# Tuning a nanobody against a bacterial DUF4258 protein

The surface this nanobody covers on a bacterial DUF4258 domain-containing protein is built mostly from strands. It mixes hydrophobic side chains with acidic and basic ones, and a helix contributes an arginine.

Target sequence: MGMAEENLLTTAVSIEGGTIRLTAERWRHITERHPELSGLRDEVMQAVADPSRLLDGNAGERLAIREVEPGKVIVVAYQEGEPDGFVATAFLRLF

Starting nanobody: DVQLVESGGGLVQPGGSLRLSCAASESIDDDDWLAWYRQGPGEQRELVAVISPDDNTYYADSVKGRFTISRDNAKNMVYLLMSNLRPEDTAVYYCNRDIRGPWGQGTQVTVSS

Backbone model:
Amino acid sequence: MGMAEENLLTTAVSIEGGTIRLTAERWRHITERHPELSGLRDEVMQAVADPSRLLDGNAGERLAIREVEPGKVIVVAYQEGEPDGFVATAFLRLF
Amino acid sequence: DVQLVESGGGLVQPGGSLRLSCAASESIDDDDWLAWYRQGPGEQRELVAVISPDDNTYYADSVKGRFTISRDNAKNMVYLLMSNLRPEDTAVYYCNRDIRGPWGQGTQVTVSS
């Protein structure tokens, strides 16, 4: 089924101490919408682990923003959860 | 030319409320991530609130529970409802599309006794 076909690519420990999963299916979706992220998977997970800014959403939702260099940020929407959270989406922005 | 024009700022007492508005010169895309930033005197611009294409909302700790971002795509509007305002909320407020510039003129909010 869908969960059995969602291969885990990697995880990060969030600033709150939770494990946040990135699946192959989710990564494919992200890179299809945001091709500029194709070589930046490690940077996406770094934003989860060590954001420059973290905004709170509802029910465990978080928006992490990390400046990867001046004028360039990665934005990651992720969900805290039990037993594990997950990366929902990500994109790159230039200022 | 996509412009976002902020309005609704003013002088308000601590504990008061304001609703800021942001009018887009062109249609707001269903895929847009819309945001409010602020910049206080002598401070760097900080991200205050974000609303996703799916209407998920996100807030800085300093405003969580007091501010509400919303949007009305049919009217090309983004809003920030601010309640229980504090002197530290004094700033020029800017709205933006896709969490990036360019920046508009902003709208001044001053919270003072």
């Amino acid at each position: 089924m869908g969960m059995a076909e969602e291969n885990l690519l990697t995880t990060a420990v969030s600033i709150e101490g939770g494990t946040i999963r990135l699946t192959a299916e989710r990564w494919r979706h992200i890179t299809e919408r945001h091709p500029e992220l194709s070589g930046l998977r490690d940077e996406v997970m770094q934003a989860v682990a060590d954001p420059s800014r973290l905004l709170d959403g509802n029910a465990g939702e978080r928006l992490a923003i990390r400046e990867v260099e001046p004028g360039k940020v990665i934005v990651v929407a992720y969900q805290e959860g039990e037993p594990d959270g997950f990366v929902a989406t990500a994109f790159l922005r230039l200022f | 030319d996509v412009q976002l024009v902020e309005s609704g700022g003013g002088l308000v007492q601590p504990g008061g409320s304001l609703r800021l508005s942001c009018a887009a010169s062109e249609s707001i895309d269903d895929d847009d991530w819309l945001a409010w930033y602020r910049q206080g005197p002598g401070e760097q611009r900080e991200l205050v609130a974000v609303i996703s294409p799916d209407d998920n909302t996100y807030y800085a700790d300093s405003v969580k529970g007091r501010f509400t971002i919303s949007r009305d795509n049919a009217k090309n509007m983004v809003y920030l409802l601010m309640s229980n305002l504090r002197p530290e909320d004094t700033a020029v407020y800017y709205c933006n599309r896709d969490i990036r510039g360019p920046w508009g003129q902003g709208t001044q909010v001053t919270v003072s006794s």

Numbering runs sequentially along each chain, not by an antibody scheme. All structures and outcomes here come from computation, not experiment. Each candidate is made from and compared with the working design, the best so far.

## 1. Y59L

Y59L, in CDR2, is predicted to be strongly unfavorable for binding. Binder residue 59 keeps its backbone hydrogen bond with the target's Asp56. The binder's Thr57 even adds one with target Asn58, and binder Tyr58 reaches target Gly57. These contacts do not explain the loss, and the starting design stays.

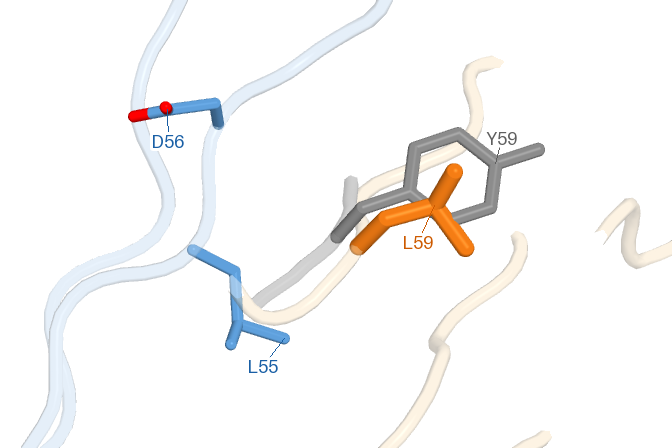
Y59L beside target Leu55 and Asp56, with the old side chain gray, the new one orange and target residues blue. Each close-up shows one of several predicted models, with close polar atoms joined by dashes; the description keeps to bonds found in a majority of the models.

## 2. D31V, D98S, R100L

This candidate's predicted affinity stays about level with the working design. In CDR1 and CDR3, binder Val31 and Ser98 give up salt bridges to the target's Arg33 and Arg93. Binder Leu100 removes a positive charge near target Arg93 and extends its packing from Phe95 to Gly71 and Val73. Gains may offset losses; the changes are not kept.

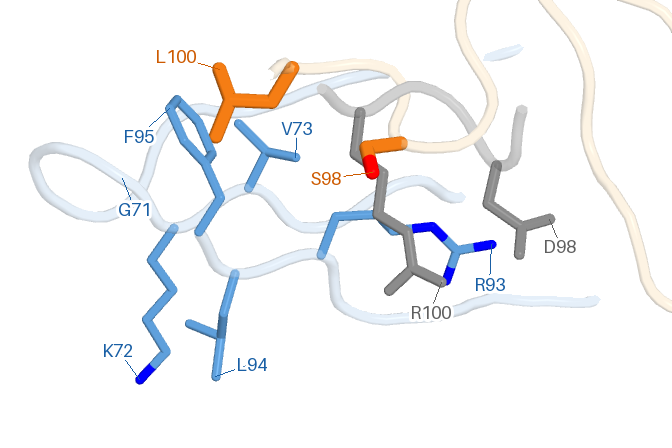
R100L and D98S with target Gly71, Lys72, Val73, Arg93, Leu94 and Phe95.

## 3. N56R, I99G, R100Q

Together, these changes are expected to leave the nanobody binding much less tightly. Its Arg56 forms a salt bridge with target Glu61, but its Gly99 and Gln100 give up packing against target Val75 and Phe95. Binder Trp33 also leaves target Thr89. Lost CDR3 packing is a plausible cause, though no change is isolated here.

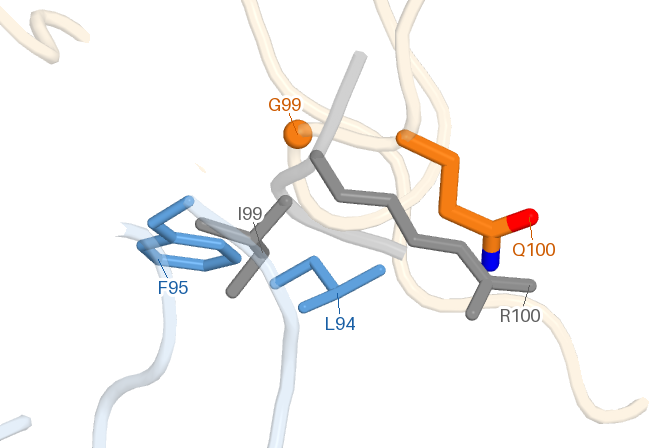
I99G and R100Q near target Leu94 and Phe95, with the old binder overlaid on the new pose.

## 4. I99Y

The takeaway for I99Y is that modelled binding deteriorates sharply. Binder Ile99 rests against target Val75; tyrosine keeps that contact and adds Phe91 and Arg93. Touching more residues evidently need not help. Its polar hydroxyl may sit poorly in this largely hydrophobic patch, although the contacts do not establish that.

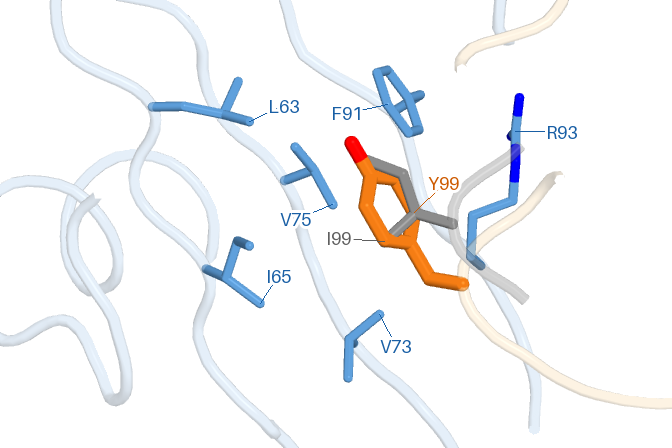
I99Y among target Leu63, Ile65, Val73, Val75, Phe91 and Arg93.

## 5. Y58V

With Y58V applied, predicted binding is greatly reduced. The binder's Tyr58 lies across the target's Leu55, Asp56, Glu61, Arg62 and Leu63. Valine holds no stable contact, and the nanobody docks differently. The broad ring probably anchors CDR2 in a way a short, branched side chain cannot.

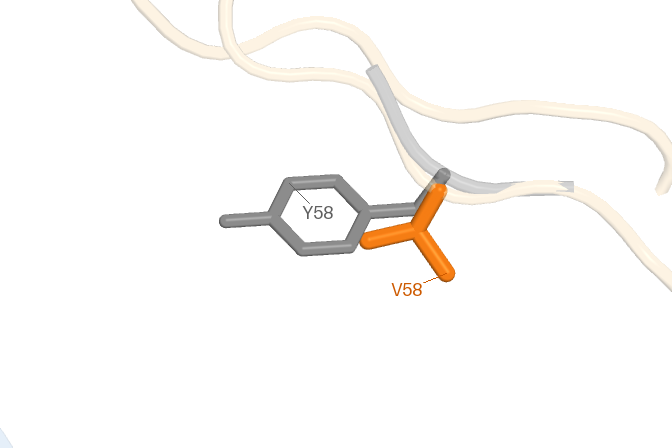
Y58V, with the old binder overlaid on the new pose and no target residue near enough to draw.

## 6. N56R

N56R alone raises computed affinity above that of the working design. Binder Asn56 only grazes target Glu61, whereas the longer, positive arginine packs against it and forms a salt bridge, the likely source of the gain. Binder Lys64 trades its salt bridge with target Asp56 for a hydrogen bond to the backbone of target Gly57.

This becomes the working design. It also suggests that the CDR3 changes were the trouble in candidate 3.

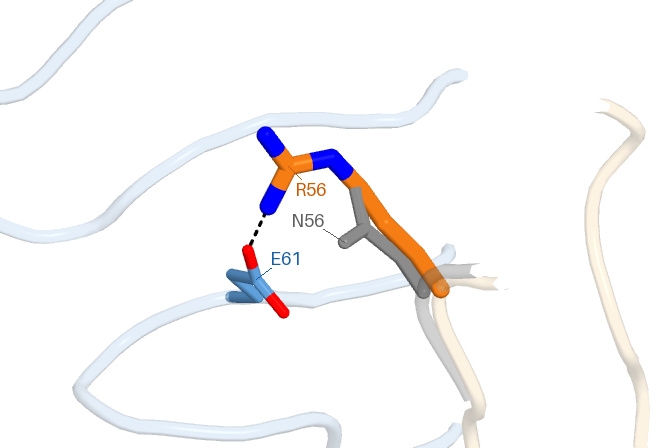
N56R next to target Glu61.

## 7. D30P

The predicted effect of D30P, in CDR1, is unfavorable. Neither residue makes lasting contact with the target, and the only addition is a hydrogen bond from the backbone of binder Asp98 to target Arg93. The contacts offer no explanation; proline may restrict the loop's shape.

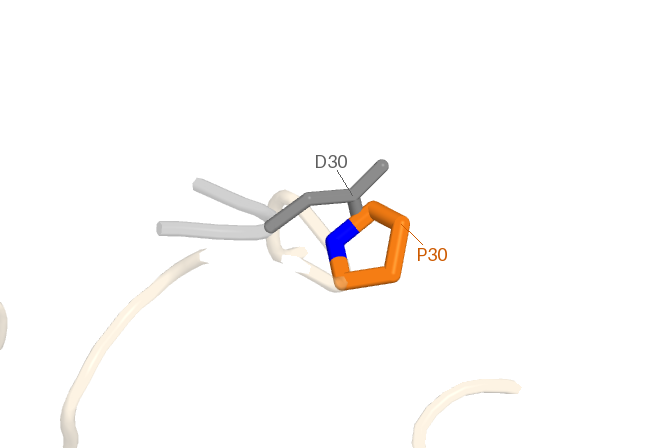
D30P, with no target residue within drawing range.

## 8. R56K, Y58V, Y59R

This candidate's predicted affinity sinks far below the working design's. The model cannot place the nanobody reliably, so its new contacts are unknown. Binder Lys56 retains a positive charge, but Val58 removes the ring that covered target Leu55 and Leu63. Since Y58V is damaging alone, it is the leading suspect.

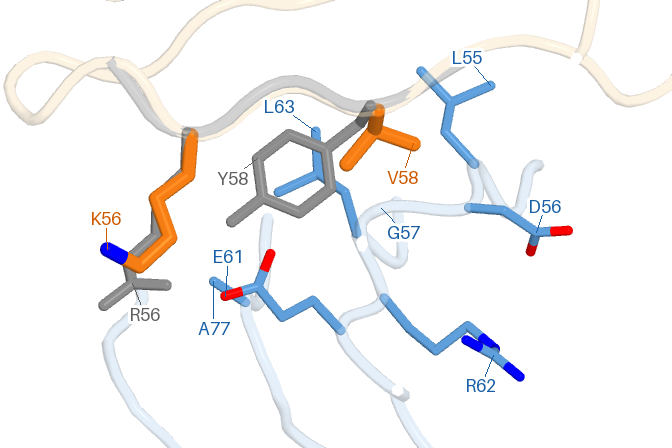
Y58V and R56K overlaid on the earlier pose, near target Leu55, Glu61, Arg62 and Leu63.

## 9. R56N, Y58I, D98N

These changes are predicted to leave binding far weaker. Again, no trustworthy docking emerges. The binder loses the charges that paired with target Glu61 and Arg93, along with its Tyr58 ring. Any of these could contribute, and their shares cannot be separated.

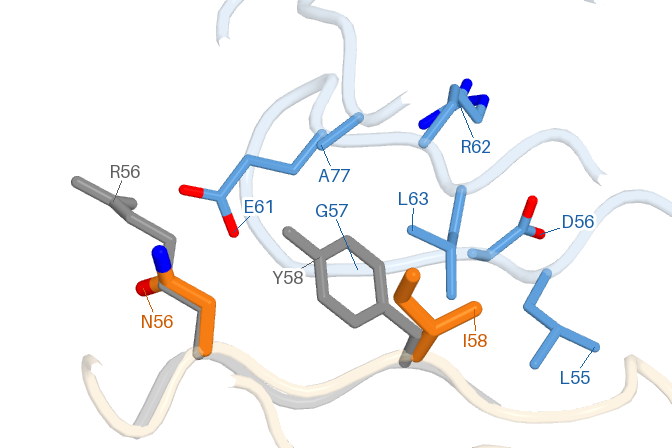
Y58I and R56N overlaid on the earlier pose, near target Leu55, Glu61, Arg62 and Leu63.

## 10. W33V, V50F, I99Y

Here, computed binding deteriorates severely, and the arrangement of the complex becomes uncertain. In the working design, binder Trp33 covers target Leu63, Thr89 and Phe91, while binder Val50 meets target Leu55 and Leu63. Shrinking one and enlarging the other may spoil the fit, but I99Y is already costly by itself.

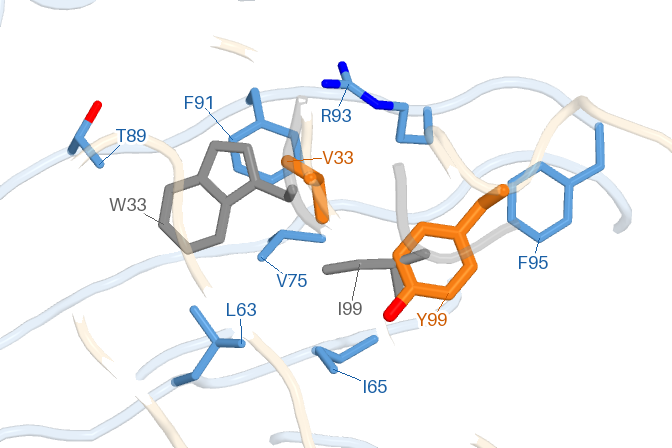
W33V and I99Y overlaid on the earlier pose, near target Leu63, Val75, Thr89 and Phe91.

## 11. R56P

With R56P applied, binding is expected to fall steeply. The binder's proline still touches target Glu61 but has no charge for a salt bridge. It also constrains the backbone, so the penalty may reflect both lost attraction and a strained CDR2.

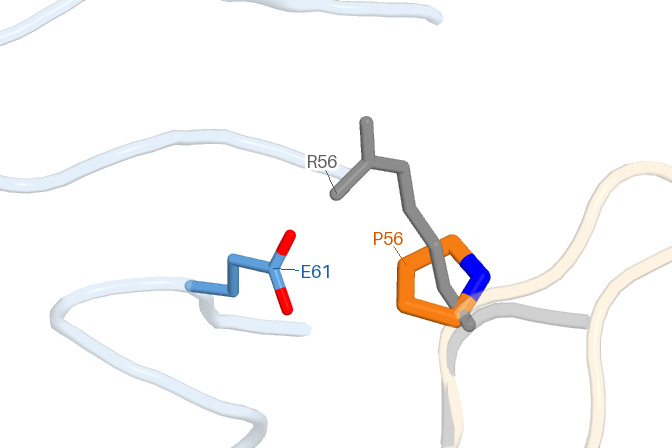
R56P beside target Glu61.

## 12. Y59V, D98Q, I99V

For this candidate, predicted affinity is lower than the working design's. Binder Val59 preserves the backbone bond with target Asp56, but binder Gln98 loses the salt bridge to target Arg93. Binder Val99 shifts from target Val75 to Val73, Arg93 and Phe95. No single change can be blamed, and the working design still carries only N56R.

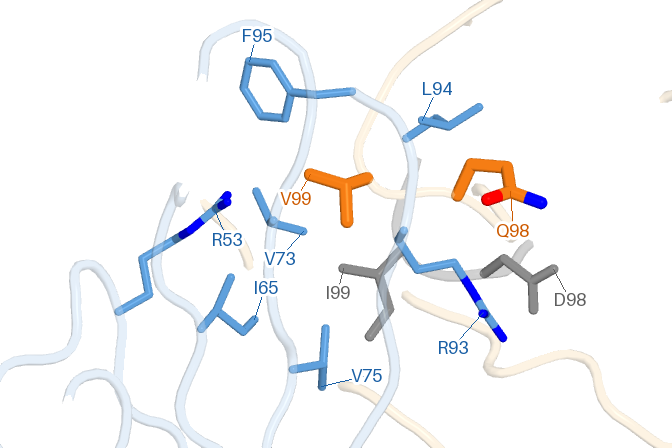
I99V and D98Q near target Val73, Val75, Arg93 and Phe95.

## 13. D98H, I99F, R100G

This CDR3 combination is predicted to be favorable for binding. Binder Phe99 packs against the target's Ile65, Val75 and Phe91, while binder His98 and Gly100 only brush the surface, giving up the salt bridge to target Arg93 and the packing on Phe95. Elsewhere, binder Leu47 reaches target Ile65, and binder Asp31 regains its pairing with target Arg33.

A ring without tyrosine's hydroxyl plausibly suits this hydrophobic patch, but the credit belongs to the set. All three changes join N56R in the working design.

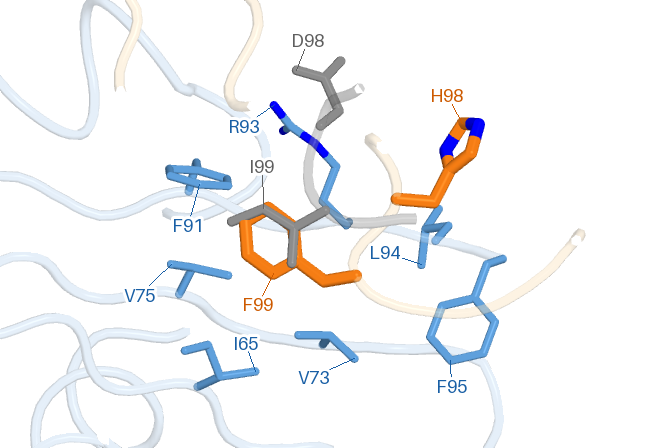
I99F and D98H near target Ile65, Val75, Phe91 and Arg93.

## 14. R56E, Y58F, H98G

This candidate's computed affinity drops well below the working design's. Binder Glu56 puts a negative charge beside target Glu61, turning attraction into probable repulsion. Binder Phe58 keeps the tyrosine's contacts, while binder Gly98 makes no stable ones. The nanobody also loses its Trp33 and Leu47 packing against target Thr89 and Ile65. Charge reversal is a likely culprit, though it is not tested alone.

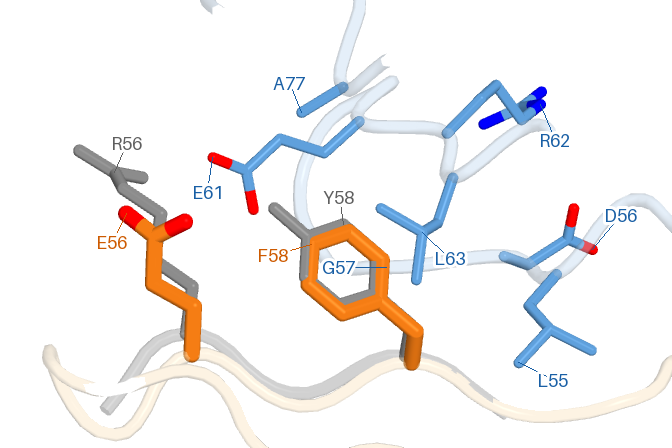
Y58F and R56E near target Leu55, Glu61, Arg62 and Leu63.

## 15. R56K

R56K is expected to leave the nanobody binding about as tightly. Lysine preserves both the packing and the salt bridge with target Glu61, although a backbone hydrogen bond from binder Arg45 to target Arg53 disappears. A long, positive side chain seems to be what matters. The working design keeps arginine.

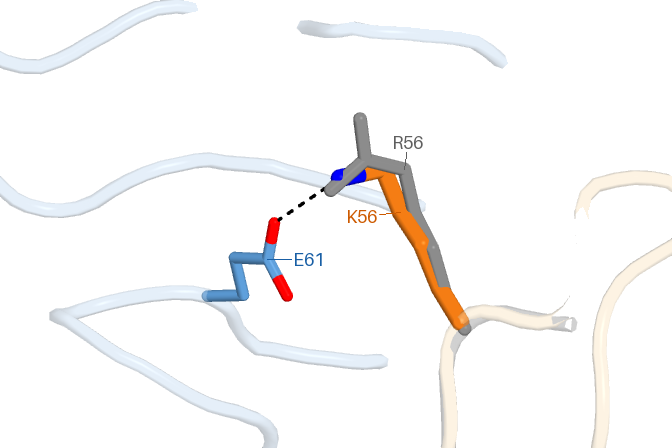
R56K alongside target Glu61.

## 16. V50W, Y58E, Y59H

The prediction for these changes is a large loss of binding, with no dependable placement on the target. Binder Trp50 could crowd target Leu55 and Leu63, and binder Glu58 replaces a ring with a negative charge near target Asp56 and Glu61. Both explanations remain conjecture, and His59 may contribute too.

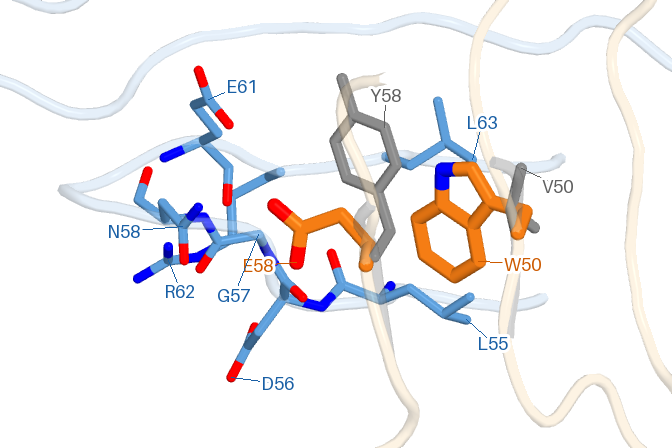
Y58E and V50W overlaid on the earlier pose, near target Leu55, Asp56, Glu61 and Leu63.

## 17. G100Q

With G100Q applied, modelled binding is much reduced. The glutamine packs against target Phe95, and binder His98 gains a hydrogen bond to target Arg93. However, binder Arg45 and Arg97 lose backbone hydrogen bonds to target Arg53 and Arg93, and binder Tyr58 leaves target Gly57. Earlier designs accommodate larger residues at 100, so glycine may matter specifically in this remodelled loop.

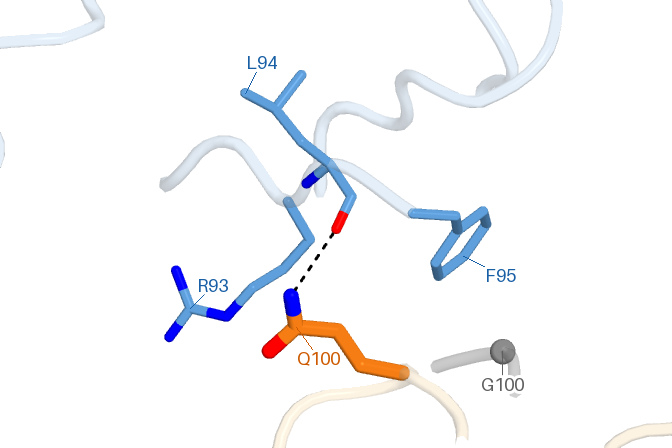
G100Q near target Arg93, Leu94 and Phe95, with the old binder overlaid on the new pose.

## What this target wants from a binder

The best design is candidate 13, carrying N56R, D98H, I99F and R100G. It is predicted to bind far better than the start, with a confidently modelled interface.

Final nanobody: DVQLVESGGGLVQPGGSLRLSCAASESIDDDDWLAWYRQGPGEQRELVAVISPDDRTYYADSVKGRFTISRDNAKNMVYLLMSNLRPEDTAVYYCNRHFGGPWGQGTQVTVSS

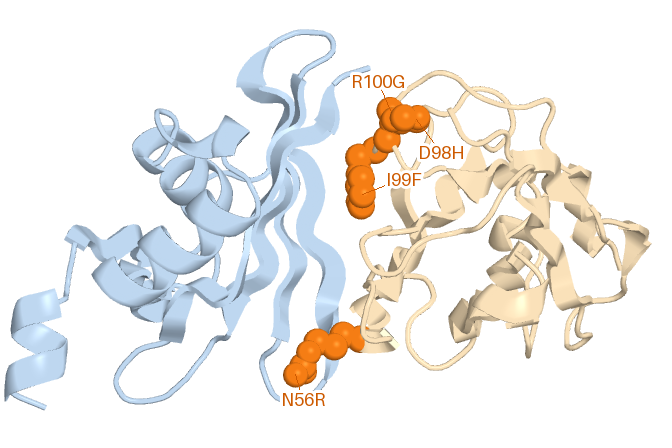
The final complex, with the target pale blue, the binder pale orange and side chains that differ from the start as orange spheres.

The predictions favor hydrophobic coverage of the target's strands, supported by matching charges. In the binder's CDR2, they favor the Tyr58 ring over target Leu55 and Leu63, and arginine or lysine at 56 facing target Glu61. In CDR3, they favor Phe99 against target Ile65, Val75 and Phe91, together with His98 and Gly100. The salt bridge to target Arg93 appears dispensable in that setting.

The binder's Trp33, Leu47 and Val50 complete the packing, and its Asp31 and Lys64 pair with target Arg33 and Asp56, though none is tested individually. Binder Tyr59 is worth retaining even though it contacts the target through its backbone.

The predictions argue against proline at binder positions 30 and 56, leucine at 59, tyrosine at 99, and glutamine at 100 in the final loop. They also discourage removing the ring at 58 and, less conclusively, placing an acidic side chain opposite the target's Glu61.